Side-chain replacements in a nanobody against a cupin domain protein

The target was the (S)-ureidoglycine aminohydrolase cupin domain-containing protein.

Target sequence: MTPIVKRLTADTEFSPQTPVAQPLGDVISQTRVAISQVLEDPRVSLGLWECTPGTWRRQVLQAEYSYFISGKGQFTPDEGEPIHFQGGDAVYFAPGTTGVWNIEETVTKHYFIVG

Starting nanobody, numbered sequentially along the chain: QVQLQESGGGLVQAGGSLRLSCTTSGFGFNIVLKSWFRQAPGEEREFVGRINSSSDKIRYADSVKGRFTISRDNAKNTFYLQMNSLKTEDTAVYYCAAFSSEPLQTYWGQGTQVTVSS

Co-folded model of the target and the binder:
């Protein structure tokens, strides 16, 4: 296989919003994605993710690098200290990470997931 | 949790047709992309085609374009790969896959064997 370099052009259409599965409060976050799969590599996933305000329980099943374009909040792992984030921050989640998202302002992030 | 199950694989002569099905269950998650991949012995798994569930945009690998067609039946939670004009080079294990918006994850089926004899 010859390696390639490609400009990522997202499919610009976001999915419909979907409520999170495990909300922890009355304000229920909604998520949606716009997928960039120009690589068509089964080993990776990448695109844009959007989440509206709310507090909810999340599992990160595969290794994830995320760069936050805008918004702010925190992620509190089940064991460890909270990670605060805002636009311009990058966060790595190890496979199997569990914890609580607190989204204070609507988040948009680029994600890169291996696995 | 989303689970995928392929069916419809088998032995077929070159020039023939098969239709693969992928039934999804656990549809509490928003599945946004549905895909077919294949893997021949000793090769890496390769892209065959996909349908974006939101836009209905379909894309195929060049090697199958014009011969293979993806469709779906949302009422049955099933999507399909219609394979026509099969060639011996299409011999592979075929996998369906689905990508969800939350969790951000690809889910894979177990694979179904397609063998095309000359």
């Amino acid at each position: 296989m010859t390696p390639i370099v490609k400009r990522l052009t997202a499919d610009t259409e976001f999915s419909p919003q979907t409520p999170v599965a495990q909300p922890l409060g009355d304000v229920i976050s909604q998520t949606r994605v716009a997928i960039s799969q120009v690589l068509e590599d089964p080993r990776v996933s990448l695109g844009l993710w959007e989440c509206t305000p709310g507090t909810w329980r999340r599992q990160v099943l595969q290794a994830e690098y995320s760069y936050f374009i805008s918004g702010k909040g925190q992620f509190t792992p089940d064991e460890g200290e909270p990670i605060h984030f805002q636009g311009g921050d990058a966060v790595y989640f190890a496979p199997g990470t569990t914890g609580v998202w607190n989204i204070e302002e609507t988040v948009t992030k680029h994600y890169f997931i291996v696995g | 949790q989303v689970q995928l199950q392929e069916s419809g694989g088998g032995l077929v002569q070159a020039g023939g047709s098969l239709r693969l099905s992928c039934t999804t269950s656990g549809f509490g998650f928003n599945i946004v992309l549905k895909s077919w991949f294949r893997q021949a012995p000793g090769e890496e798994r390769e892209f065959v085609g996909r349908i974006n569930s939101s836009s209905d945009k379909i894309r195929y690998a060049d090697s199958v374009k014009g011969r293979f067609t993806i469709s779906r039946d949302n009422a049955k939670n099933t999507f399909y790969l219609q394979m026509n004009s099969l060639k011996t080079e299409d011999t592979a294990v075929y996998y369906c896959a689905a990508f969800s918006s939350e969790p951000l994850q690809t889910y894979w089926g177990q694979g179904t064997q397609v063998t095309v004899s000359s």

Every verdict on binding came from a computed assessment of a predicted structure, and nothing was measured.

1. The first variant combined Arg50→Lys in CDR2 with Phe99→Ser and Pro103→Ser in CDR3. Phe99 had packed against target Ile35, Ser45 and Tyr111, while Arg50 and Pro103 had only grazed the target. Predicted binding was greatly reduced, and the starting design remained the parent sequence. Lys50 and Ser103 formed new hydrogen bonds, but Ser99 had no stable partner, the nanobody shifted, and binder Val32 and Leu33 lost target Ile35. Uncovering this hydrophobic strand residue may have been costly, although no single replacement could be blamed.

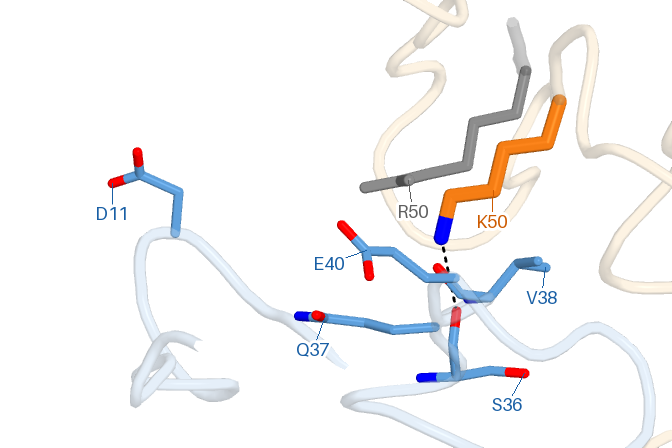
Arg50→Lys, with the old side chain in gray, the new one in orange, and target Asp11, Ser36, Gln37, Val38 and Glu40 in blue. In every panel, a dashed line is a polar contact in that particular model; the discussion ignores those that don't recur across predictions.

2. Pro103→Asp replaced only the proline, which had brushed target Gln59 and Leu61. Predicted binding improved, and this variant became the parent sequence. Asp103 made a backbone hydrogen bond to target Arg58, and binder Ser54 and Phe99 gained packing, although binder Glu102 lost its salt bridge to that arginine and contacts with target Ser45 disappeared. Proline restricts the backbone and lacks an amide hydrogen, so its removal probably helped the loop pair with the target strand.

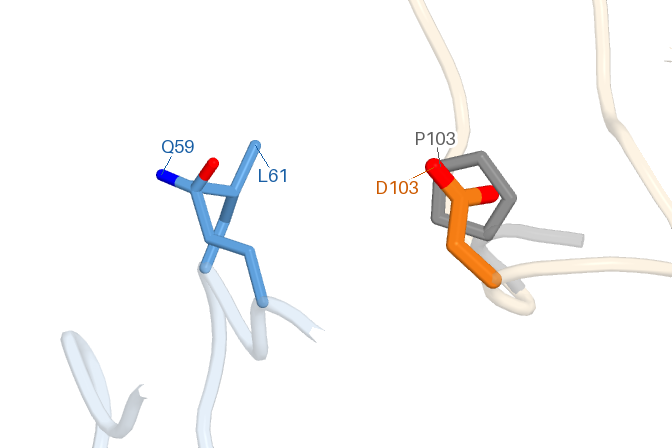
Pro103→Asp beside target Gln59 and Leu61.

3. Phe99→Leu exchanged the ring that lay against target Val33, Ile35 and Tyr111 for a smaller aliphatic group. Predicted binding was essentially unchanged, and the parent sequence was kept. Leu99 retained only the contact with Ile35, which suggested that a hydrophobic group there could suffice without the ring's wider reach.

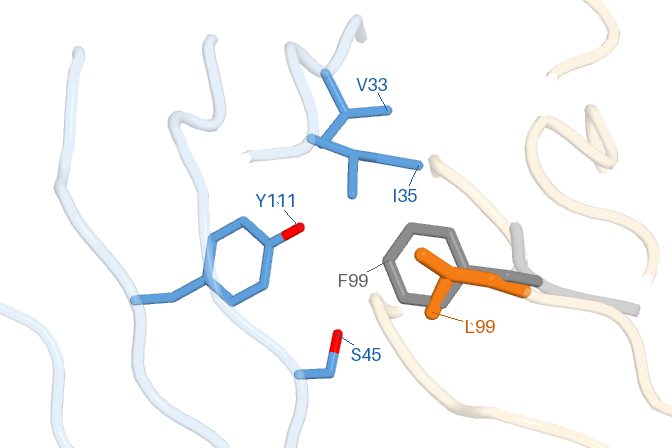
Phe99→Leu with target Val33, Ile35, Ser45 and Tyr111.

4. Leu33→Trp in CDR1 was tried with Phe99→Tyr and Ser101→Thr. Leu33 and Phe99 had shared target Ile35. Ser101 had rested on target Arg32 and Val33, hydrogen-bonding to Thr31 and, through its backbone, to Trp49. The combination sharply reduced predicted binding and was discarded. The new residues kept most of these contacts, and Tyr99 hydrogen-bonded to target Tyr111, but binder Val32, Arg50 and Ser54 each lost an interaction. The combined extra bulk may have displaced other parts of the interface.

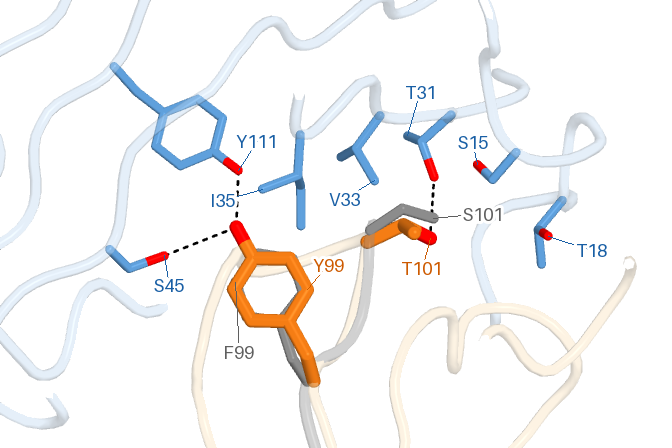
Ser101→Thr and Phe99→Tyr among target residues including Thr31, Val33, Ile35 and Tyr111.

5. Asn30→Thr, Asn52→Gln and Ser101→Phe came together. Asn30 had packed against target Thr18, Asn52 had skimmed Gln37, and Ser101 had bonded to Thr31 and Trp49. Predicted binding was reduced, so none was retained. Thr30 and Gln52 hardly reached the target. Phe101 kept the backbone bond, lost the one to Thr31, and covered target Ser15, Val33 and Ile35, exactly the partners that binder Val32 lost. The ring seemed to take over a neighbor's surface, though its effect was not isolated.

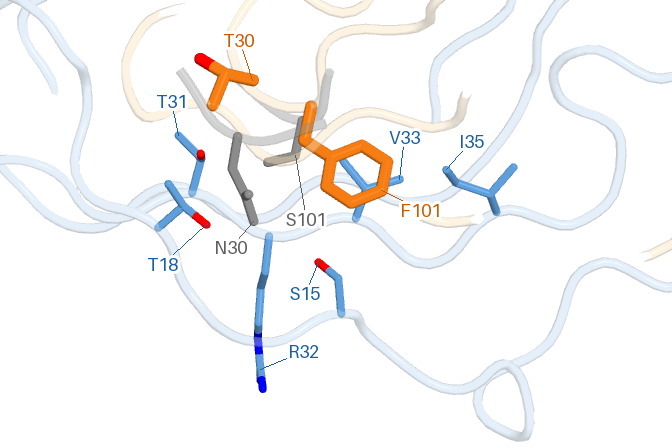
Ser101→Phe and Asn30→Thr with target Ser15, Thr18, Thr31, Arg32, Val33 and Ile35.

6. Glu102→Tyr altered a CDR3 residue that lay against target Val20 and Trp56 and hydrogen-bonded to the backbone of Ala21. The variant showed reduced predicted binding and was set aside. Tyr102 packed against all three but made no such bond. Aromatic packing apparently did not make up for a carboxylate well placed to accept a hydrogen bond from the target loop.

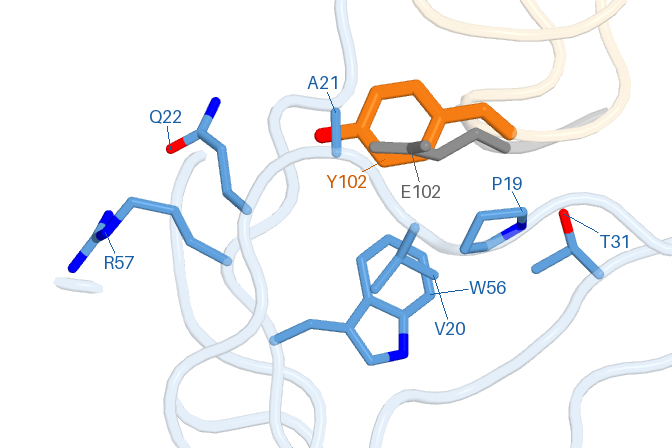
Glu102→Tyr near target residues including Val20, Ala21 and Trp56.

7. Gln105→Trp replaced a CDR3 amide that both touched target Leu61 and hydrogen-bonded to its backbone. A large reduction in predicted binding followed, and the parent sequence stood. Trp105 lay instead against target Gln62, Ile113 and Gly115, and binder Asp103 lost its bond to target Arg58. The bulky indole probably could not occupy the amide's site and loosened the loop's polar attachments.

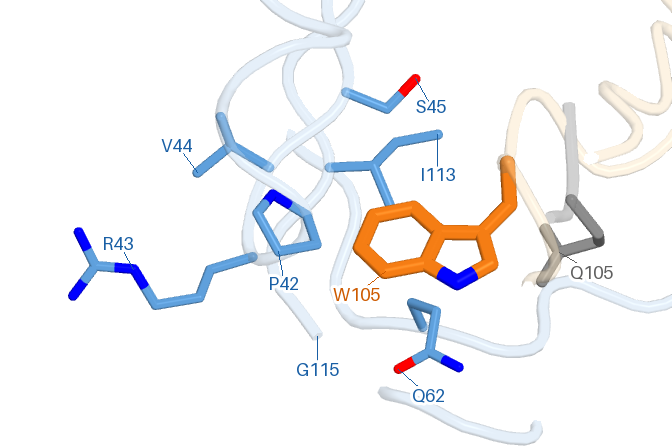
Gln105→Trp with target residues including Gln62, Ile113 and Gly115.

8. Ser101→Leu put a branched hydrocarbon where serine had bonded to target Thr31 and Trp49. Predicted binding was strongly reduced, and serine stayed. Leu101 touched target Thr31 and Val33 but made neither hydrogen bond, while binder Phe99 lost target Val33 and Tyr111. Shape and lost hydrogen bonding were likelier causes than size alone, since the larger phenylalanine had preserved the backbone bond in variant 5.

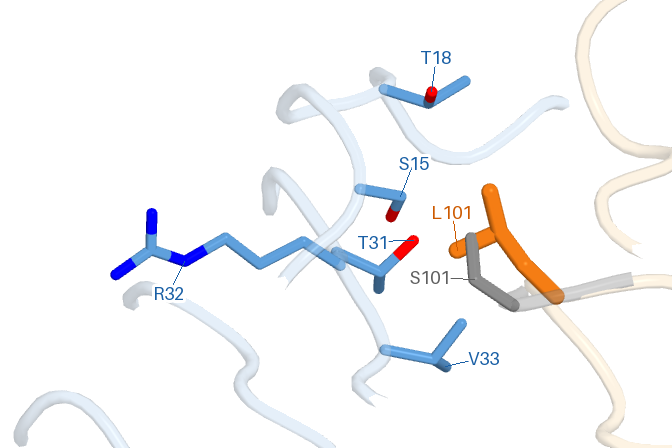
Ser101→Leu beside target Ser15, Thr18, Thr31, Arg32 and Val33.

9. Lys57→Asp reversed the charge of a CDR2 residue in marginal contact with target Asp11. This left predicted binding about the same, and it was not adopted. Asp57 made no lasting contact. The position was probably too peripheral and exposed to water for its charge to matter much.

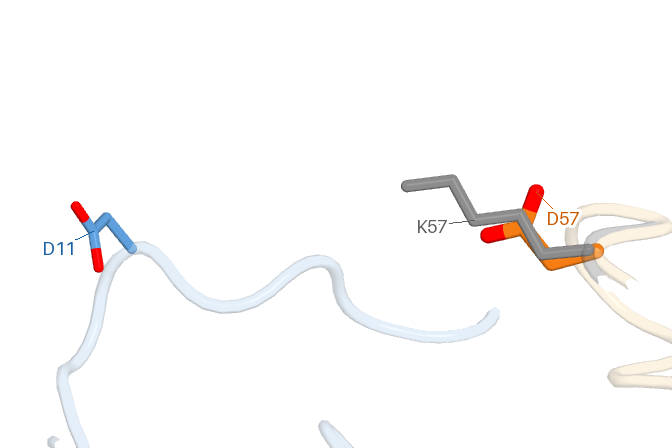
Lys57→Asp and target Asp11.

10. Gln105→Asn shortened by one methylene the side chain that bonded to the backbone of target Leu61. Predicted binding was improved, and Asn105 joined Asp103 in the parent sequence. The amide now hydrogen-bonded to the backbones of both Gln59 and Leu61 on the target. Binder Thr106 gained a backbone bond to target Gln62, and binder Tyr107 settled against Leu61. Unlike tryptophan, asparagine preserved the amide chemistry, and its shorter reach probably drew this end of CDR3 closer.

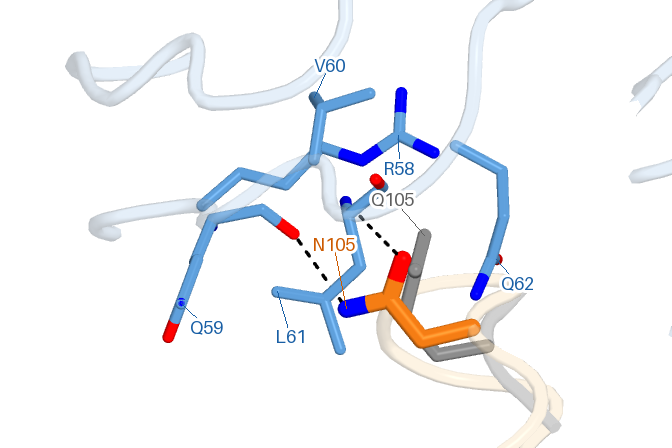
Gln105→Asn along the target segment from Arg58 to Gln62.

11. Phe99→Leu was tried in the new parent sequence, where the ring touched target Ile35 and Tyr111. Again predicted binding was practically unchanged, and phenylalanine was kept. Leu99 held on to Ile35 alone, supporting the inference that hydrophobic character mattered more here than aromaticity.

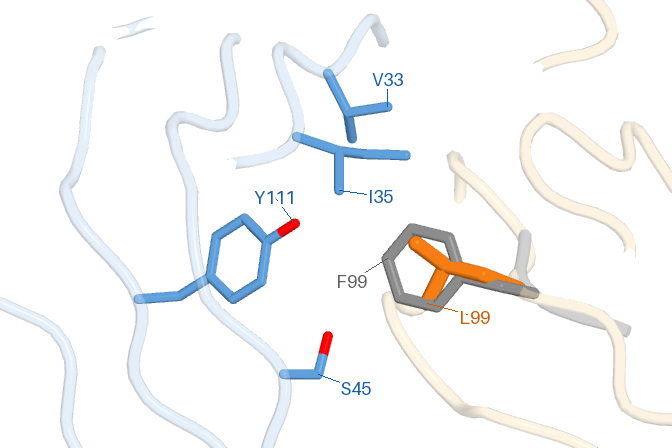
Phe99→Leu facing target Val33, Ile35, Ser45 and Tyr111.

12. Lys34→Val changed a CDR1 residue that had no consistent contact with the target. There was no appreciable change in predicted binding, and lysine remained. Val34 did not engage the target either, which probably explained why the loss of a charge made so little difference.

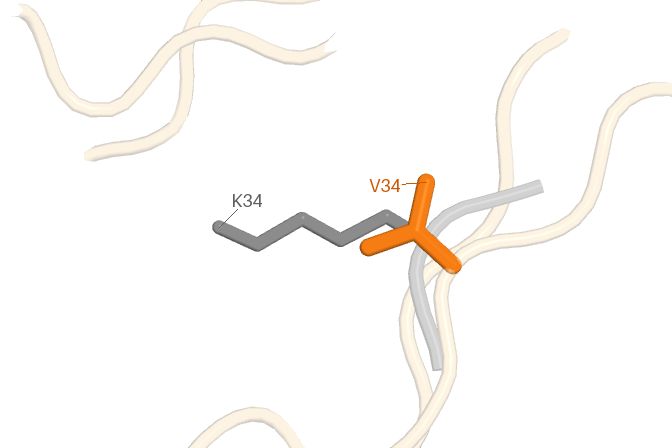
Lys34→Val, with no target residue near enough to be drawn.

13. Ser101→Leu was repeated with Asn105 present, the serine still bonded to target Thr31 and Trp49 and resting on Arg32 and Val33. Predicted binding was once more greatly reduced, and the variant was dropped. The nanobody adopted a different orientation, in which Leu101 made only glancing contacts. Leucine thus appeared to fit the serine's site poorly in both backgrounds.

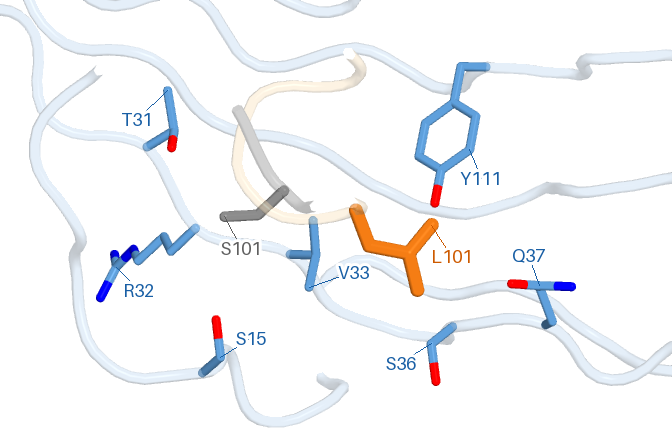
Ser101→Leu among target residues including Thr31, Val33, Ser36 and Tyr111.

14. Asp103→His replaced the residue whose backbone bonded to target Arg58. It reduced predicted binding, so aspartate was retained. The nanobody docked differently, with His103 hydrogen-bonding to target Thr18 and the backbone of Pro19 and lying against Val20. Histidine also has a backbone amide hydrogen, so the absence of proline seemed insufficient by itself. A small acidic side chain may have been better suited to the neighborhood of Arg58.

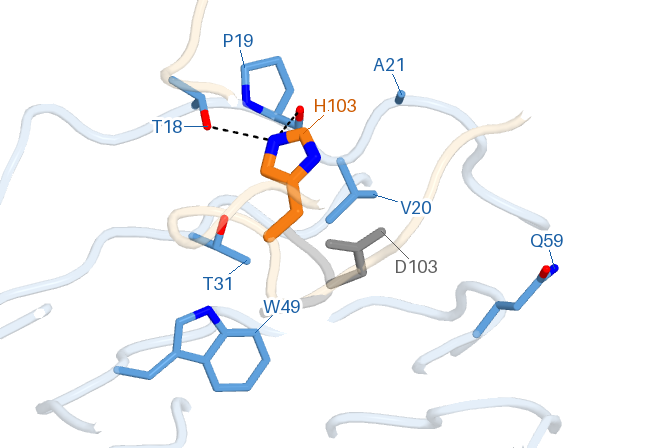
Asp103→His with target residues including Thr18, Pro19 and Val20.

15. Asn30→Ser, Ser54→Gly and Leu104→Gly trimmed a side chain in each CDR. Asn30 had contacted target Thr18, Ser54 had contacted target Ser15, and Leu104 had lain against target Trp49 and Tyr111. Together they greatly reduced predicted binding and were rejected. Ser30 still engaged Thr18, whereas both glycines scarcely met the target. Loss of leucine's packing on the aromatic rings was a plausible cause, but it could not be separated from the other replacements or from glycine's added flexibility.

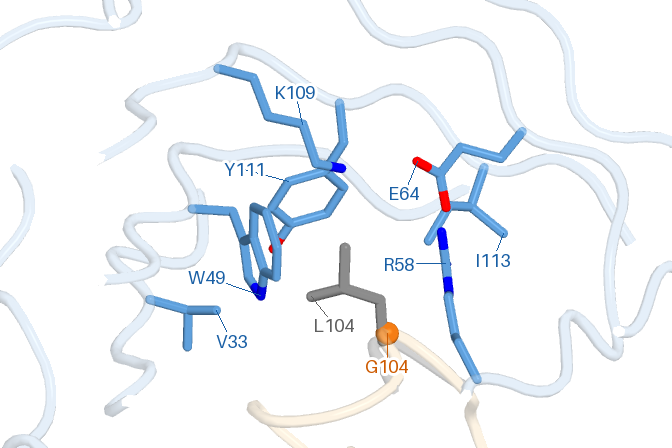
Leu104→Gly with target residues including Trp49, Tyr111 and Ile113.

16. Gly28→Val and Phe29→Met in CDR1 were combined with Asn52→Leu in CDR2. Gly28 and Phe29 had lightly touched target Ala21, and Asn52 had no stable partner. The result was improved predicted binding, and all three were carried forward. Val28 packed against target Ala21 and Leu52 against target Thr12, while Met29 stayed marginal. New nonpolar contacts with these target loops probably helped, although the individual contributions were unresolved.

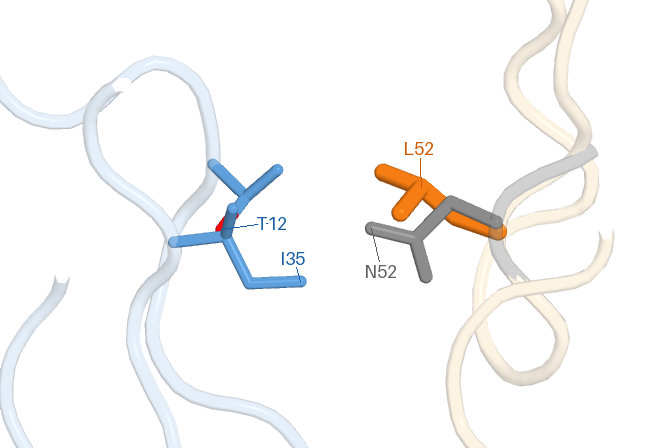
Asn52→Leu beside target Thr12 and Ile35.

Variant 16 was the best design overall, carrying Gly28→Val, Phe29→Met, Asn52→Leu, Pro103→Asp and Gln105→Asn. Its predicted binding was greatly improved over the start, and its interface was modelled with confidence.

Final sequence: QVQLQESGGGLVQAGGSLRLSCTTSGFVMNIVLKSWFRQAPGEEREFVGRILSSSDKIRYADSVKGRFTISRDNAKNTFYLQMNSLKTEDTAVYYCAAFSSEDLNTYWGQGTQVTVSS

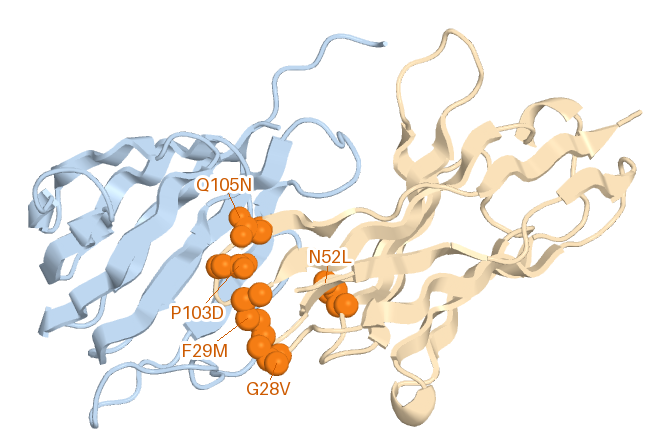
The whole final complex, with the target in pale blue, the binder in pale orange, and side chains that differ from the start as orange spheres.

The predictions favored a binder whose CDR3 combined hydrophobic packing on the target's strands with hydrogen bonds involving the backbone. Binder position 99 accepted phenylalanine or leucine against target Ile35, which binder Leu33 also covered, while binder Leu104 lay on target Trp49 and Tyr111. The preferred polar residues were a small Ser101 beside target Val33 and Trp49, Glu102 reaching the backbone of target Ala21, Asp103 pairing its backbone with target Arg58, and the short amide of Asn105 bridging the backbones of target Gln59 and Leu61.

Around this core, nonpolar side chains at binder positions 28, 29 and 52 were favored as a group. The framework supplied further contacts that were never varied: binder Phe37, Arg45, Phe47 and Trp108 met the target loop from Leu39 to Pro42, where CDR2 Arg59 also formed a salt bridge with target Glu40. The replacements at binder positions 34 and 57 made little difference. The predictions disfavored leucine at 101, tyrosine at 102, histidine at 103 and tryptophan at 105, as well as combinations that stripped the hydrophobic side chain from 99 or 104 or enlarged 33, 99 and 101 together.